Designing a minibinder against a UspA domain-containing protein

The target was a UspA domain-containing protein with this sequence: MTNIFRTDKQSTNPKTNKIIVGISGSYLDDGLVEKALEIADDQTEICMLYVIIIPKSKALDIEDEKSFSRAENVLKKLETKFKNKINIYGEIIQSRHAGAAIIEIADINNPSLLLIGANENLNSDFIIGSNASYILKNTTYPTLIYKK

The binder started from this sequence: MYELAVAKDDDNYIYIKLRDDDGDEFYLPLKFPVDDDEELEEFKEEVDKFEDAFKDIFKAILKR

Modelled complex:
Amino acid sequence: MTNIFRTDKQSTNPKTNKIIVGISGSYLDDGLVEKALEIADDQTEICMLYVIIIPKSKALDIEDEKSFSRAENVLKKLETKFKNKINIYGEIIQSRHAGAAIIEIADINNPSLLLIGANENLNSDFIIGSNASYILKNTTYPTLIYKK
Amino acid sequence: MYELAVAKDDDNYIYIKLRDDDGDEFYLPLKFPVDDDEELEEFKEEVDKFEDAFKDIFKAILKR
Repeated sequence: MTNIFRTDKQSTNPKTNKIIVGISGSYLDDGLVEKALEIADDQTEICMLYVIIIPKSKALDIEDEKSFSRAENVLKKLETKFKNKINIYGEIIQSRHAGAAIIEIADINNPSLLLIGANENLNSDFIIGSNASYILKNTTYPTLIYKK
Repeated sequence: MYELAVAKDDDNYIYIKLRDDDGDEFYLPLKFPVDDDEELEEFKEEVDKFEDAFKDIFKAILKR
């Protein structure tokens, strides 16, 4: 008998499809969630991922109550606005770099799609801004760049 | 779907993308280095040659 059962084939939620949406408190947030809802079906979870940026001058595990409250308020407003849709939830993490954090979370969750806003600032030299460019250069997942 | 295209970043990597009717751009998680405009044009020709296959890949990912 040469068949070896691999435990990683039996992860607990094999049918759950996950979409990760990068949320930043920007004017793009509502449209990003709406686009995820257009793509999602009833087997899809939508993770709204908010990354708090911690400068290198501070410890990565610093808990800044103002930054955390801002992130919570952004995610709660989106959850309230879209709560009668599919399974949607928010998650907050702290990192030095938003694009790298999104890739790291994607590697944990194995999503079918990343949704990222095209413009992280008003003066993007490209149609996609620096975090989206980092994600495209490093992703192993299909990625939608939302430009509305 | 609207338009299959090739995009180049500022580090001279190229990507395959699909632009939909809303203007949003879908990217495959693939990148290819390019040294000059001749290589870029050759890559564009290969993408055009296999246009239907690439569009089918995007449709499968987007479940459309």

None of these binders was made or assayed, so every structure and binding outcome is a prediction.

Candidate 1 changed the binder's aspartate 10 to glutamate and aspartate 22 to tryptophan, both in loops, and phenylalanine 26 to leucine in strand 3. The starting binder had no reliable placement on the target, so the old residues had no assignable contacts. By the model, this candidate was less likely to bind. It too lacked a reliable placement, and the starting design remained the parent sequence.

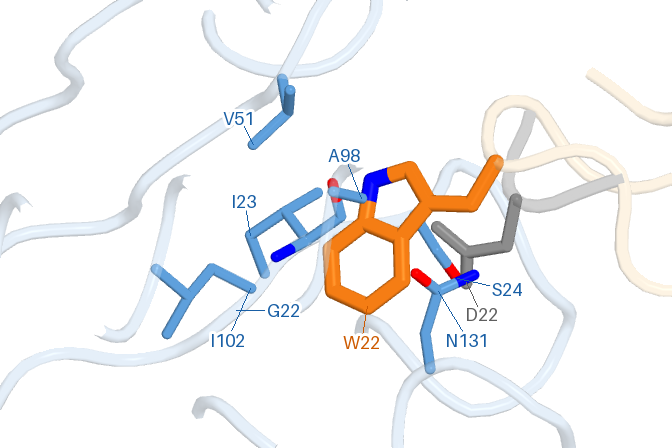
Aspartate 22 (gray) to tryptophan (orange), with the old binder overlaid on the new pose and target residues including Ile23, Val51 and Ile102 in blue. Here and below, any dashes link polar atoms that lie close in one sampled model; some don't hold up in repeat predictions, and the text doesn't count them.

Candidate 2 changed phenylalanine 26 to glutamate, isoleucine 61 to lysine in the helix, and the terminal arginine 64 to glutamate, all without known partners. The model judged binding less likely. No dependable interface emerged to explain why.

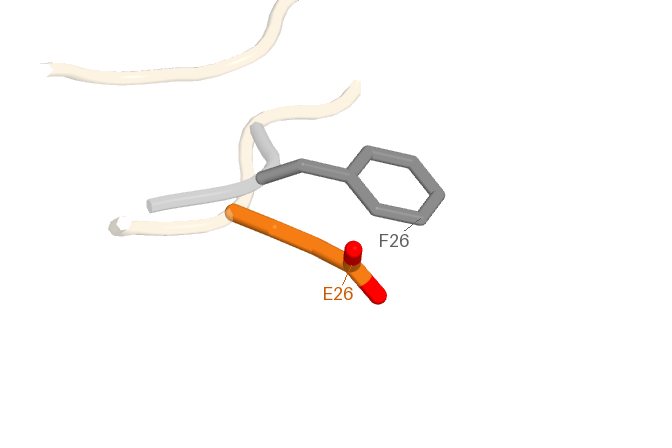
Phenylalanine 26 to glutamate, with the old binder overlaid on the new pose and no target residue nearby.

Candidate 3 mutated the same unplaced parent: aspartate 10 to phenylalanine and, in strand 3, glutamate 25 to isoleucine and phenylalanine 26 to arginine. It was predicted to be less likely to bind, and its position stayed uncertain.

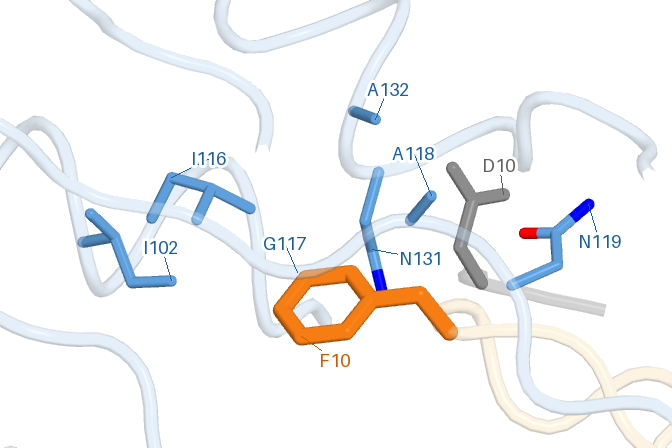
Aspartate 10 to phenylalanine near target Ile102, Ile116 and Asn131, with the old binder overlaid on the new pose.

Candidate 4 combined aspartate 20 to lysine, in a loop, with glutamate 25 to tyrosine and isoleucine 61 to lysine. Binding became less likely in the model. The added positive charge brought no defined docking.

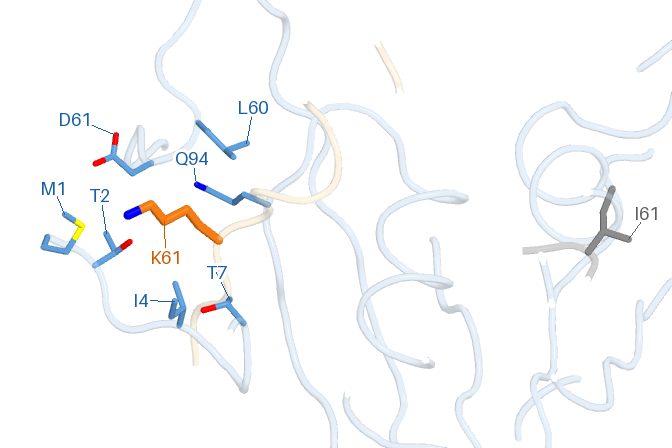
Isoleucine 61 to lysine near target Ile4, Leu60 and Asp61, with the old binder overlaid on the new pose.

Candidate 5 carried two loop mutations, glycine 23 to tyrosine and lysine 31 to glutamate, plus phenylalanine 26 to leucine. The model rated it less likely to bind, again without trustworthy contacts to interpret.

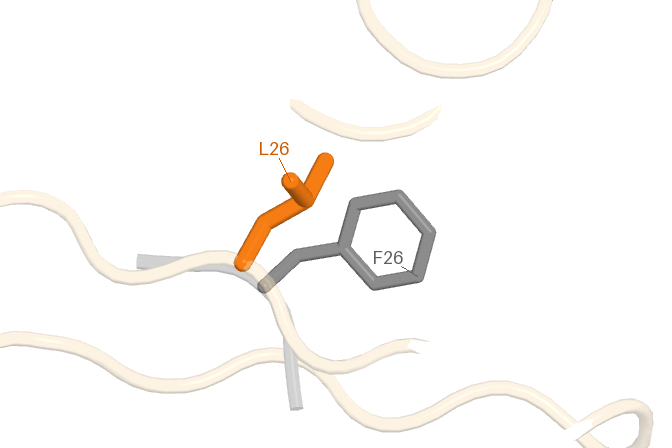
Phenylalanine 26 to leucine, with the old binder overlaid on the new pose and no target residue nearby.

Candidate 6 changed lysine 17 to arginine in strand 2, glutamate 25 to aspartate and phenylalanine 26 to serine. This binder was also computed to be less likely to bind, and its placement remained unresolved.

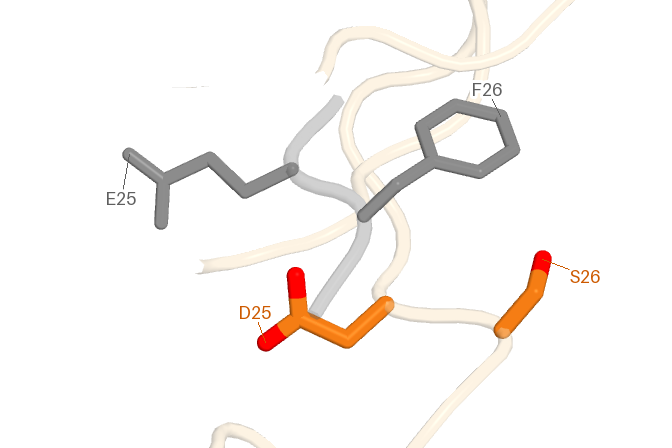
Glutamate 25 to aspartate and phenylalanine 26 to serine, with the old binder overlaid on the new pose and no target residue nearby.

Candidate 7 changed only aspartate 24 to phenylalanine, at a strand 3 position with no established partner. By the model, it was far more likely to bind, and it became the parent sequence. The binder now had a defined pose, with Phe24 against target Lys35, Leu144 and Tyr146. A leucine, a tyrosine ring and the hydrocarbon stem of a lysine offer a largely nonpolar surface. A phenyl ring can cover such a patch, whereas a carboxylate is costly to strip of water, so Phe24 probably anchored the strand.

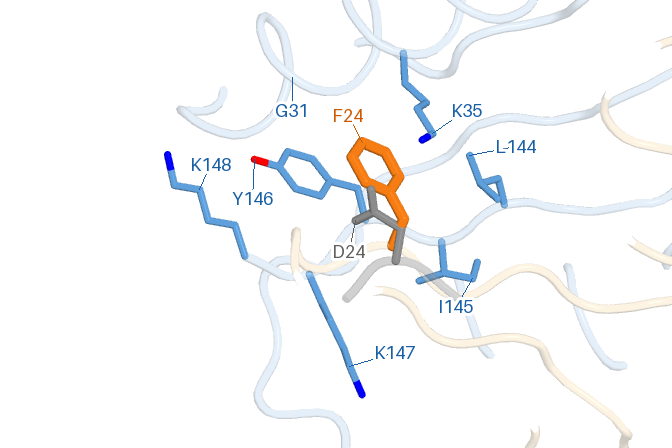
Aspartate 24 to phenylalanine, with target Lys35, Leu144 and Tyr146.

Candidate 8 changed alanine 7 to valine in strand 1, tyrosine 13 to lysine in strand 2, and phenylalanine 26 to leucine. Ala7 had touched target Ile127, Tyr13 had no lasting partner, and Phe26 had rested on target Leu113, Pro142, Thr143 and Leu144. The model found binding more likely, and all three mutations entered the parent sequence. Val7 now met target Asp125, Lys13 stayed free, and Leu26 kept the old contacts except Leu113. Binder Asp9 and Tyr15 settled against target Phe126, while binder Lys31 traded a backbone hydrogen bond from target Lys137 to Leu136. A closer fit to the Phe126 loop may have helped, but no single mutation could be credited.

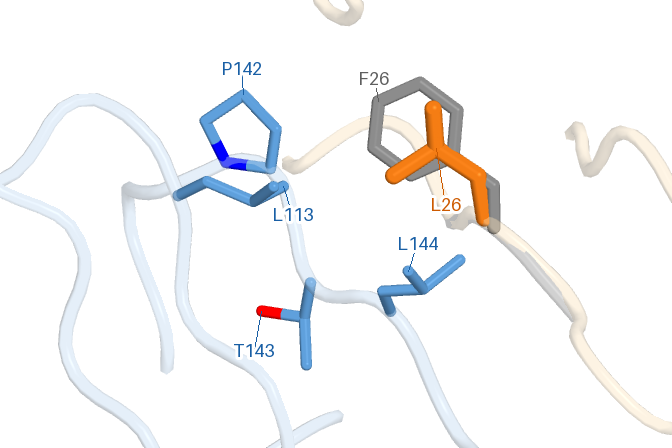
Phenylalanine 26 to leucine, with target Leu113, Pro142, Thr143 and Leu144.

Candidate 9 changed glutamate 25 to isoleucine. Glu25 had paired its backbone with target Ile145, while its side chain lay along target Lys147 and formed a salt bridge with it. Binding was predicted to be far less likely. Ile25 kept the backbone bond but lost both interactions with Lys147, and binder Tyr15 and Pro29 lost touch with target Phe126 and Pro142, respectively. Isoleucine generally suits strands, but here the charge pair seemed to matter more.

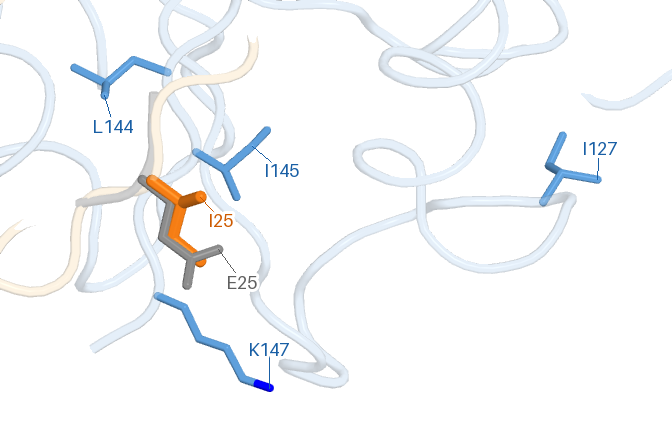
Glutamate 25 to isoleucine, with target Ile127, Ile145 and Lys147.

Candidate 10 joined glutamate 25 to isoleucine with arginine 19 to glutamate in strand 2 and aspartate 52 to proline in the helix. Glu25 had held its salt bridge, Arg19 had grazed target Asp125, and Asp52 had no regular partner. The model made this candidate far less likely to bind. Neither Glu19 nor Pro52 engaged the target. Ile25 did touch target Lys147 this time, suggesting that packing could not replace the salt bridge, although proline may also have disturbed the helix.

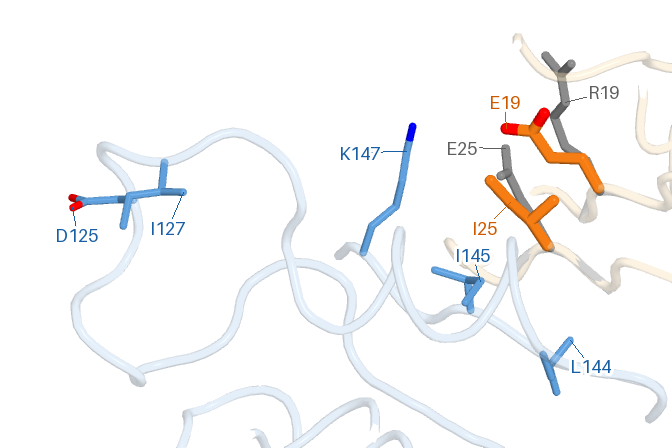
Glutamate 25 to isoleucine and arginine 19 to glutamate, with target Asp125, Ile145 and Lys147.

Candidate 11 changed lysine 8 to isoleucine, tyrosine 15 to aspartate and leucine 26 to lysine, one in each strand. Lys8 had brushed target Phe126, Tyr15 had leaned on target Phe126 and Leu136, and Leu26 had covered target Pro142 through Leu144. Binding came out far less likely in the model, and the defined pose disappeared. Putting charges into two largely nonpolar contacts was a plausible cause.

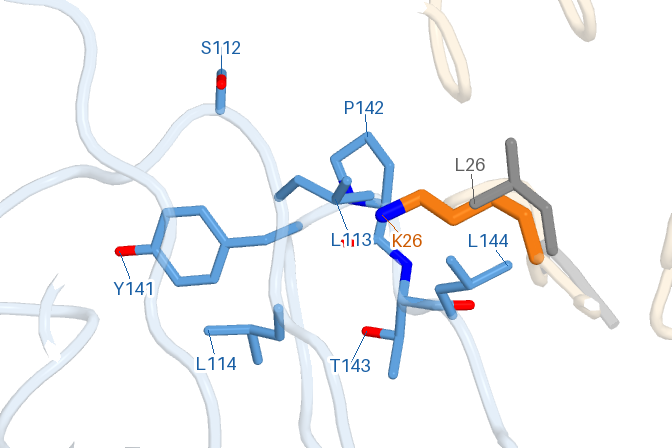
Leucine 26 to lysine, overlaid on the parent's pose, with target Leu113, Pro142 and Leu144.

Candidate 12 returned phenylalanine 24 to aspartate, removing the ring that lay against target Lys35, Leu144 and Tyr146. It was far less likely to bind, by the model. Asp24 touched and hydrogen-bonded to Tyr146 but left the rest of that patch. The binder shifted, bringing Leu26 onto target Lys35 and Tyr146 and breaking both the Asp10 salt bridge to target Lys137 and the Gly23 backbone bond to target Lys147. The ring therefore appeared to hold the strand in register.

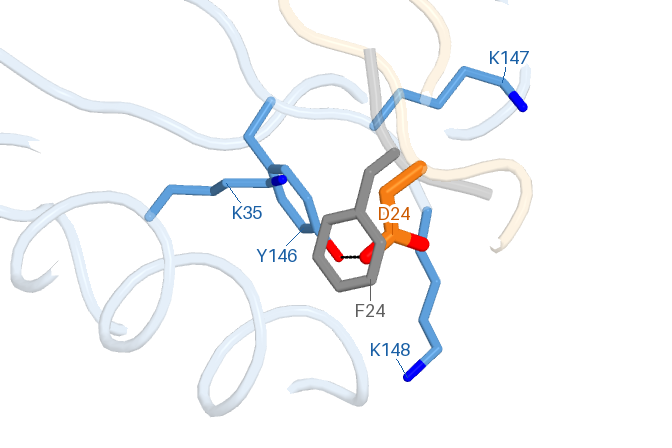
Phenylalanine 24 to aspartate near target Lys35, Tyr146 and Lys147, with the old binder overlaid on the new pose.

Candidate 13 changed glutamate 3 to isoleucine in strand 1, where Glu3 had made no persistent target contact. The model considered binding far less likely. Ile3 made none either, so local contacts did not explain the result. Farther away, binder Tyr27 lost target Ile127 and binder Pro29 lost target Pro142, hinting at an indirect effect.

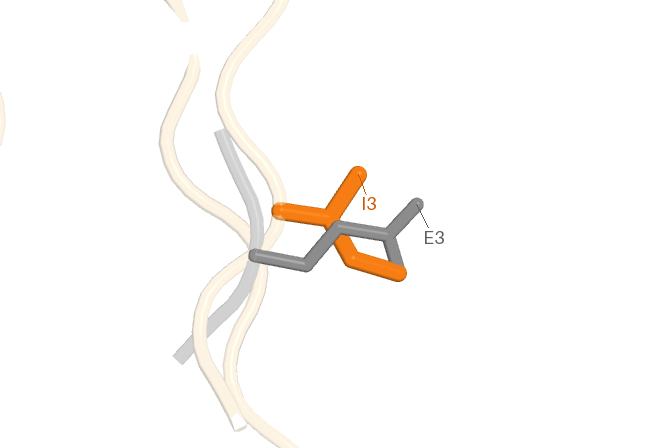
Glutamate 3 to isoleucine, with no target residue close enough to show.

Candidate 14 changed arginine 19 to tyrosine, glycine 23 to isoleucine and arginine 64 to asparagine. Arg19 had skimmed target Asp125, Gly23 had bonded to the backbone of target Lys147, and Arg64 had formed a salt bridge with target Glu38 while near the like-charged target Lys35. This candidate was predicted to be less likely to bind. Ile23 extended the backbone pairing to target Lys148, but Tyr19 and Asn64 found no stable partners. Binder Asp9 and Tyr15 also left target Phe126, and binder Asp10 lost its salt bridge. These losses probably outweighed the longer pairing.

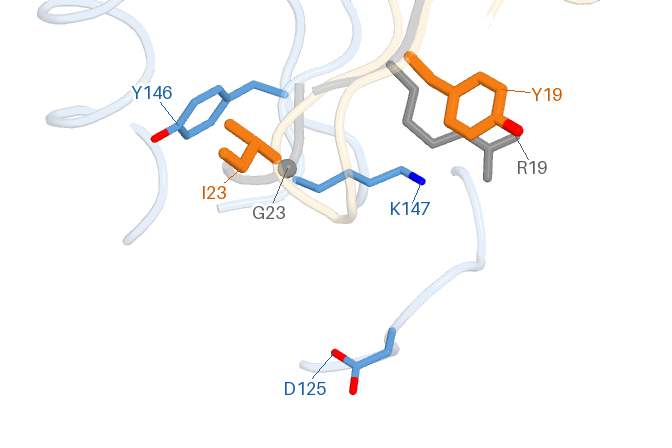
Glycine 23 to isoleucine and arginine 19 to tyrosine, with target Asp125, Tyr146 and Lys147.

Candidate 15 changed tyrosine 15 to phenylalanine, deleting just the hydroxyl from a ring that contacted target Phe126 and Leu136. In the model, binding became far less likely. Phe15 kept Leu136 but lost Phe126, so the hydroxyl may have helped seat the ring, although no hydrogen bond from it to the target was evident. Binder Lys13 gained hydrogen bonds to the backbone of target Leu136, Lys137 and Thr139, as it had in candidates 9, 10, 13 and 14. New hydrogen bonds alone were thus a poor guide to the predicted outcome.

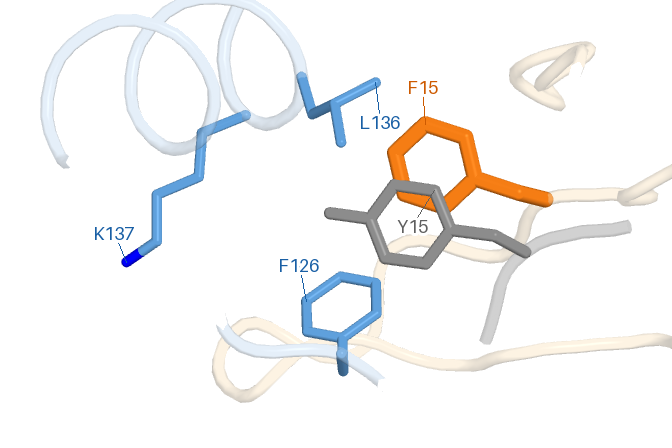
Tyrosine 15 to phenylalanine, with target Phe126, Leu136 and Lys137.

Candidate 16 changed phenylalanine 24 to leucine, tyrosine 27 to asparagine and lysine 31 to tyrosine. Phe24 had covered the patch around target Tyr146. Tyr27, also in strand 3, had contacted target Ile127, Leu136 and Ile145 and paired with the backbone of Thr143. Lys31 had lain against target Lys137 and bonded to the backbone of Leu136 and Thr139. The model rated binding far less likely and could no longer place the binder reliably. Lost aromatic packing was a reasonable explanation, but it could not be separated from the loss of the lysine.

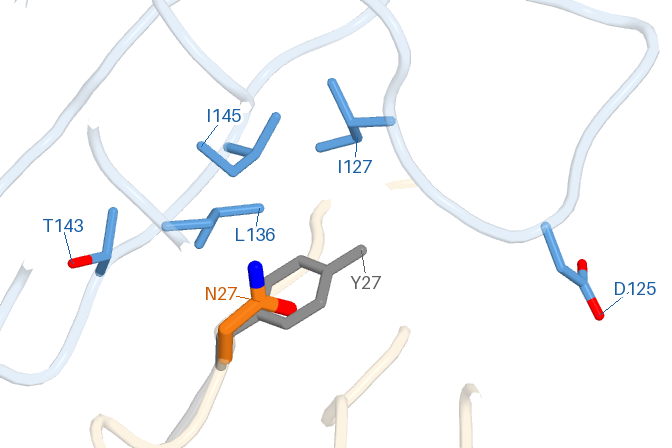
Tyrosine 27 to asparagine, overlaid on the parent's pose, with target Ile127, Leu136, Thr143 and Ile145.

Candidate 17 changed glutamate 25 to tryptophan, proline 29 to tyrosine in the loop after strand 3, and leucine 62 to methionine in the helix. Glu25 had engaged target Ile145 and Lys147, Pro29 had nestled against target Thr140, Tyr141 and Pro142, and Leu62 had touched target Ile39. It proved far less likely to bind in the prediction, with no dependable pose. The salt bridge was no longer possible, and the bulky rings may have crowded the strand pairing.

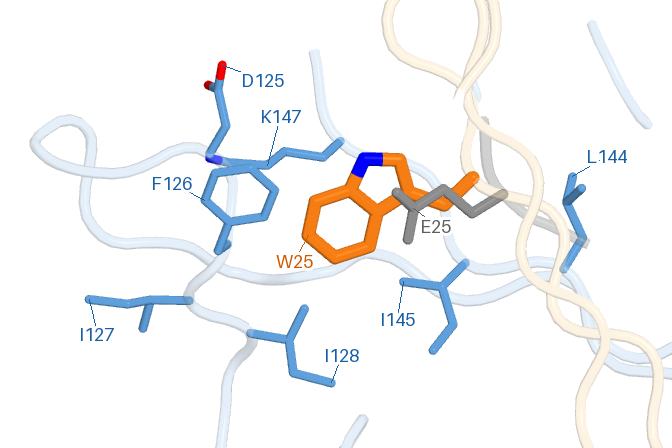
Glutamate 25 to tryptophan, with target Phe126, Ile127, Ile145 and Lys147.

Candidate 18 changed tyrosine 27 to phenylalanine and, in the helix, glutamate 51 to arginine and lysine 59 to phenylalanine. Tyr27 had sat among target Ile127, Leu136 and Ile145, while neither helix residue had a consistent target partner. The model judged this candidate more likely to bind, and it became the parent sequence. Phe27 exchanged Ile127 for target Phe126 and kept its other contacts, including the backbone bond to target Thr143. Arg51 and Phe59 stayed off the interface, and binder Lys63 gained contact with target Ile39. A ring without a hydroxyl may have suited the nonpolar pocket, though the helix mutations could have contributed indirectly.

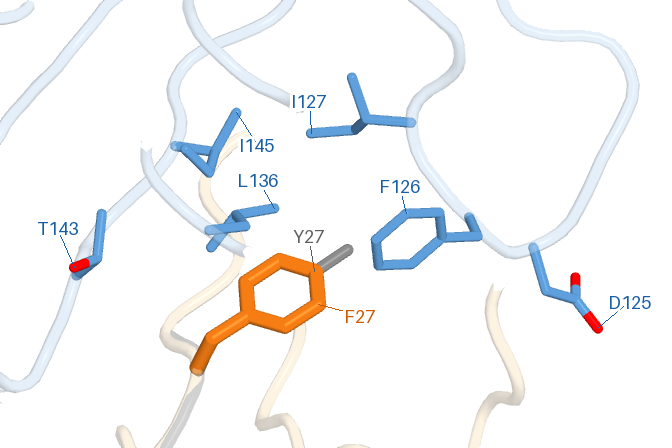
Tyrosine 27 to phenylalanine, with target Phe126, Ile127, Leu136 and Ile145.

Candidate 19 applied glutamate 25 to isoleucine to this new parent, in which Glu25 still paired with target Ile145 and bridged to Lys147. By the model, binding was far less likely. Ile25 retained only the backbone bond, and binder Val7, Asp9 and Tyr15 lost their contacts with the target's Asp125 and Phe126 loop. New contacts from binder Lys13 to target Thr139 and binder Leu28 to target Pro142 did not compensate. The same result in two parents strengthened the case for the salt bridge.

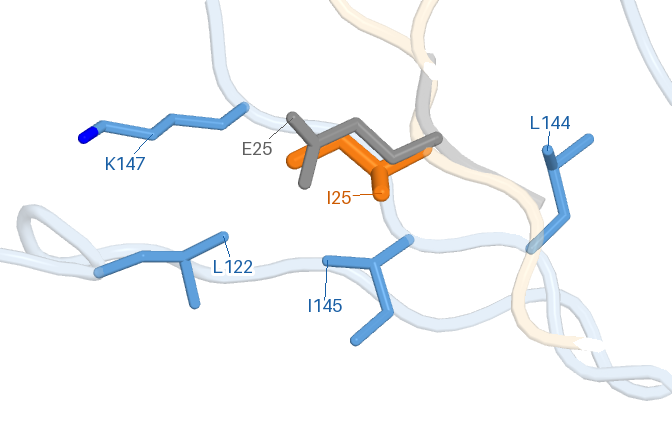
Glutamate 25 to isoleucine, with target Leu122, Ile145 and Lys147.

The best design overall was candidate 18, predicted to be far more likely to bind than the start. It carried Val7, Lys13, Phe24, Leu26, Phe27, Arg51 and Phe59, giving this sequence: MYELAVVKDDDNKIYIKLRDDDGFELFLPLKFPVDDDEELEEFKEEVDKFRDAFKDIFFAILKR

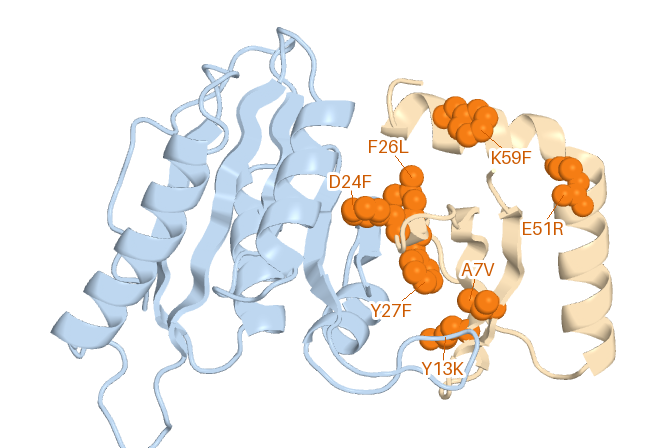
The final complex, with the target pale blue, the binder pale orange and side chains that differ from the start as orange spheres.

The predictions favored a binder whose strand 3 and preceding loop paired with the target backbone at Thr143, Ile145 and Lys147. The clearest side-chain preferences were an aromatic ring at binder position 24, against target Lys35, Leu144 and Tyr146, and a glutamate at 25, facing target Lys147. Combined mutations also supported leucine at 26, over target Pro142 through Leu144, and phenylalanine at 27, among target Phe126, Leu136 and Ile145. At position 15, tyrosine was strongly preferred to phenylalanine.

Around this core, the favored design set nonpolar Pro29 and Ile61 against target Pro142, and Leu62 against target Ile39, while its Lys17 and Lys31 bonded to the target backbone. Complementary charges lined the rim: binder Asp10 and Asp11 met target Lys137, Asp20 met target Lys35, Lys63 met target Asp41, and Arg64 met target Glu38. The predictions argued against placing charges in the nonpolar contacts, trading the Glu25 salt bridge for hydrophobic bulk, or assuming that a residue outside the interface, such as binder Glu3, was free to change.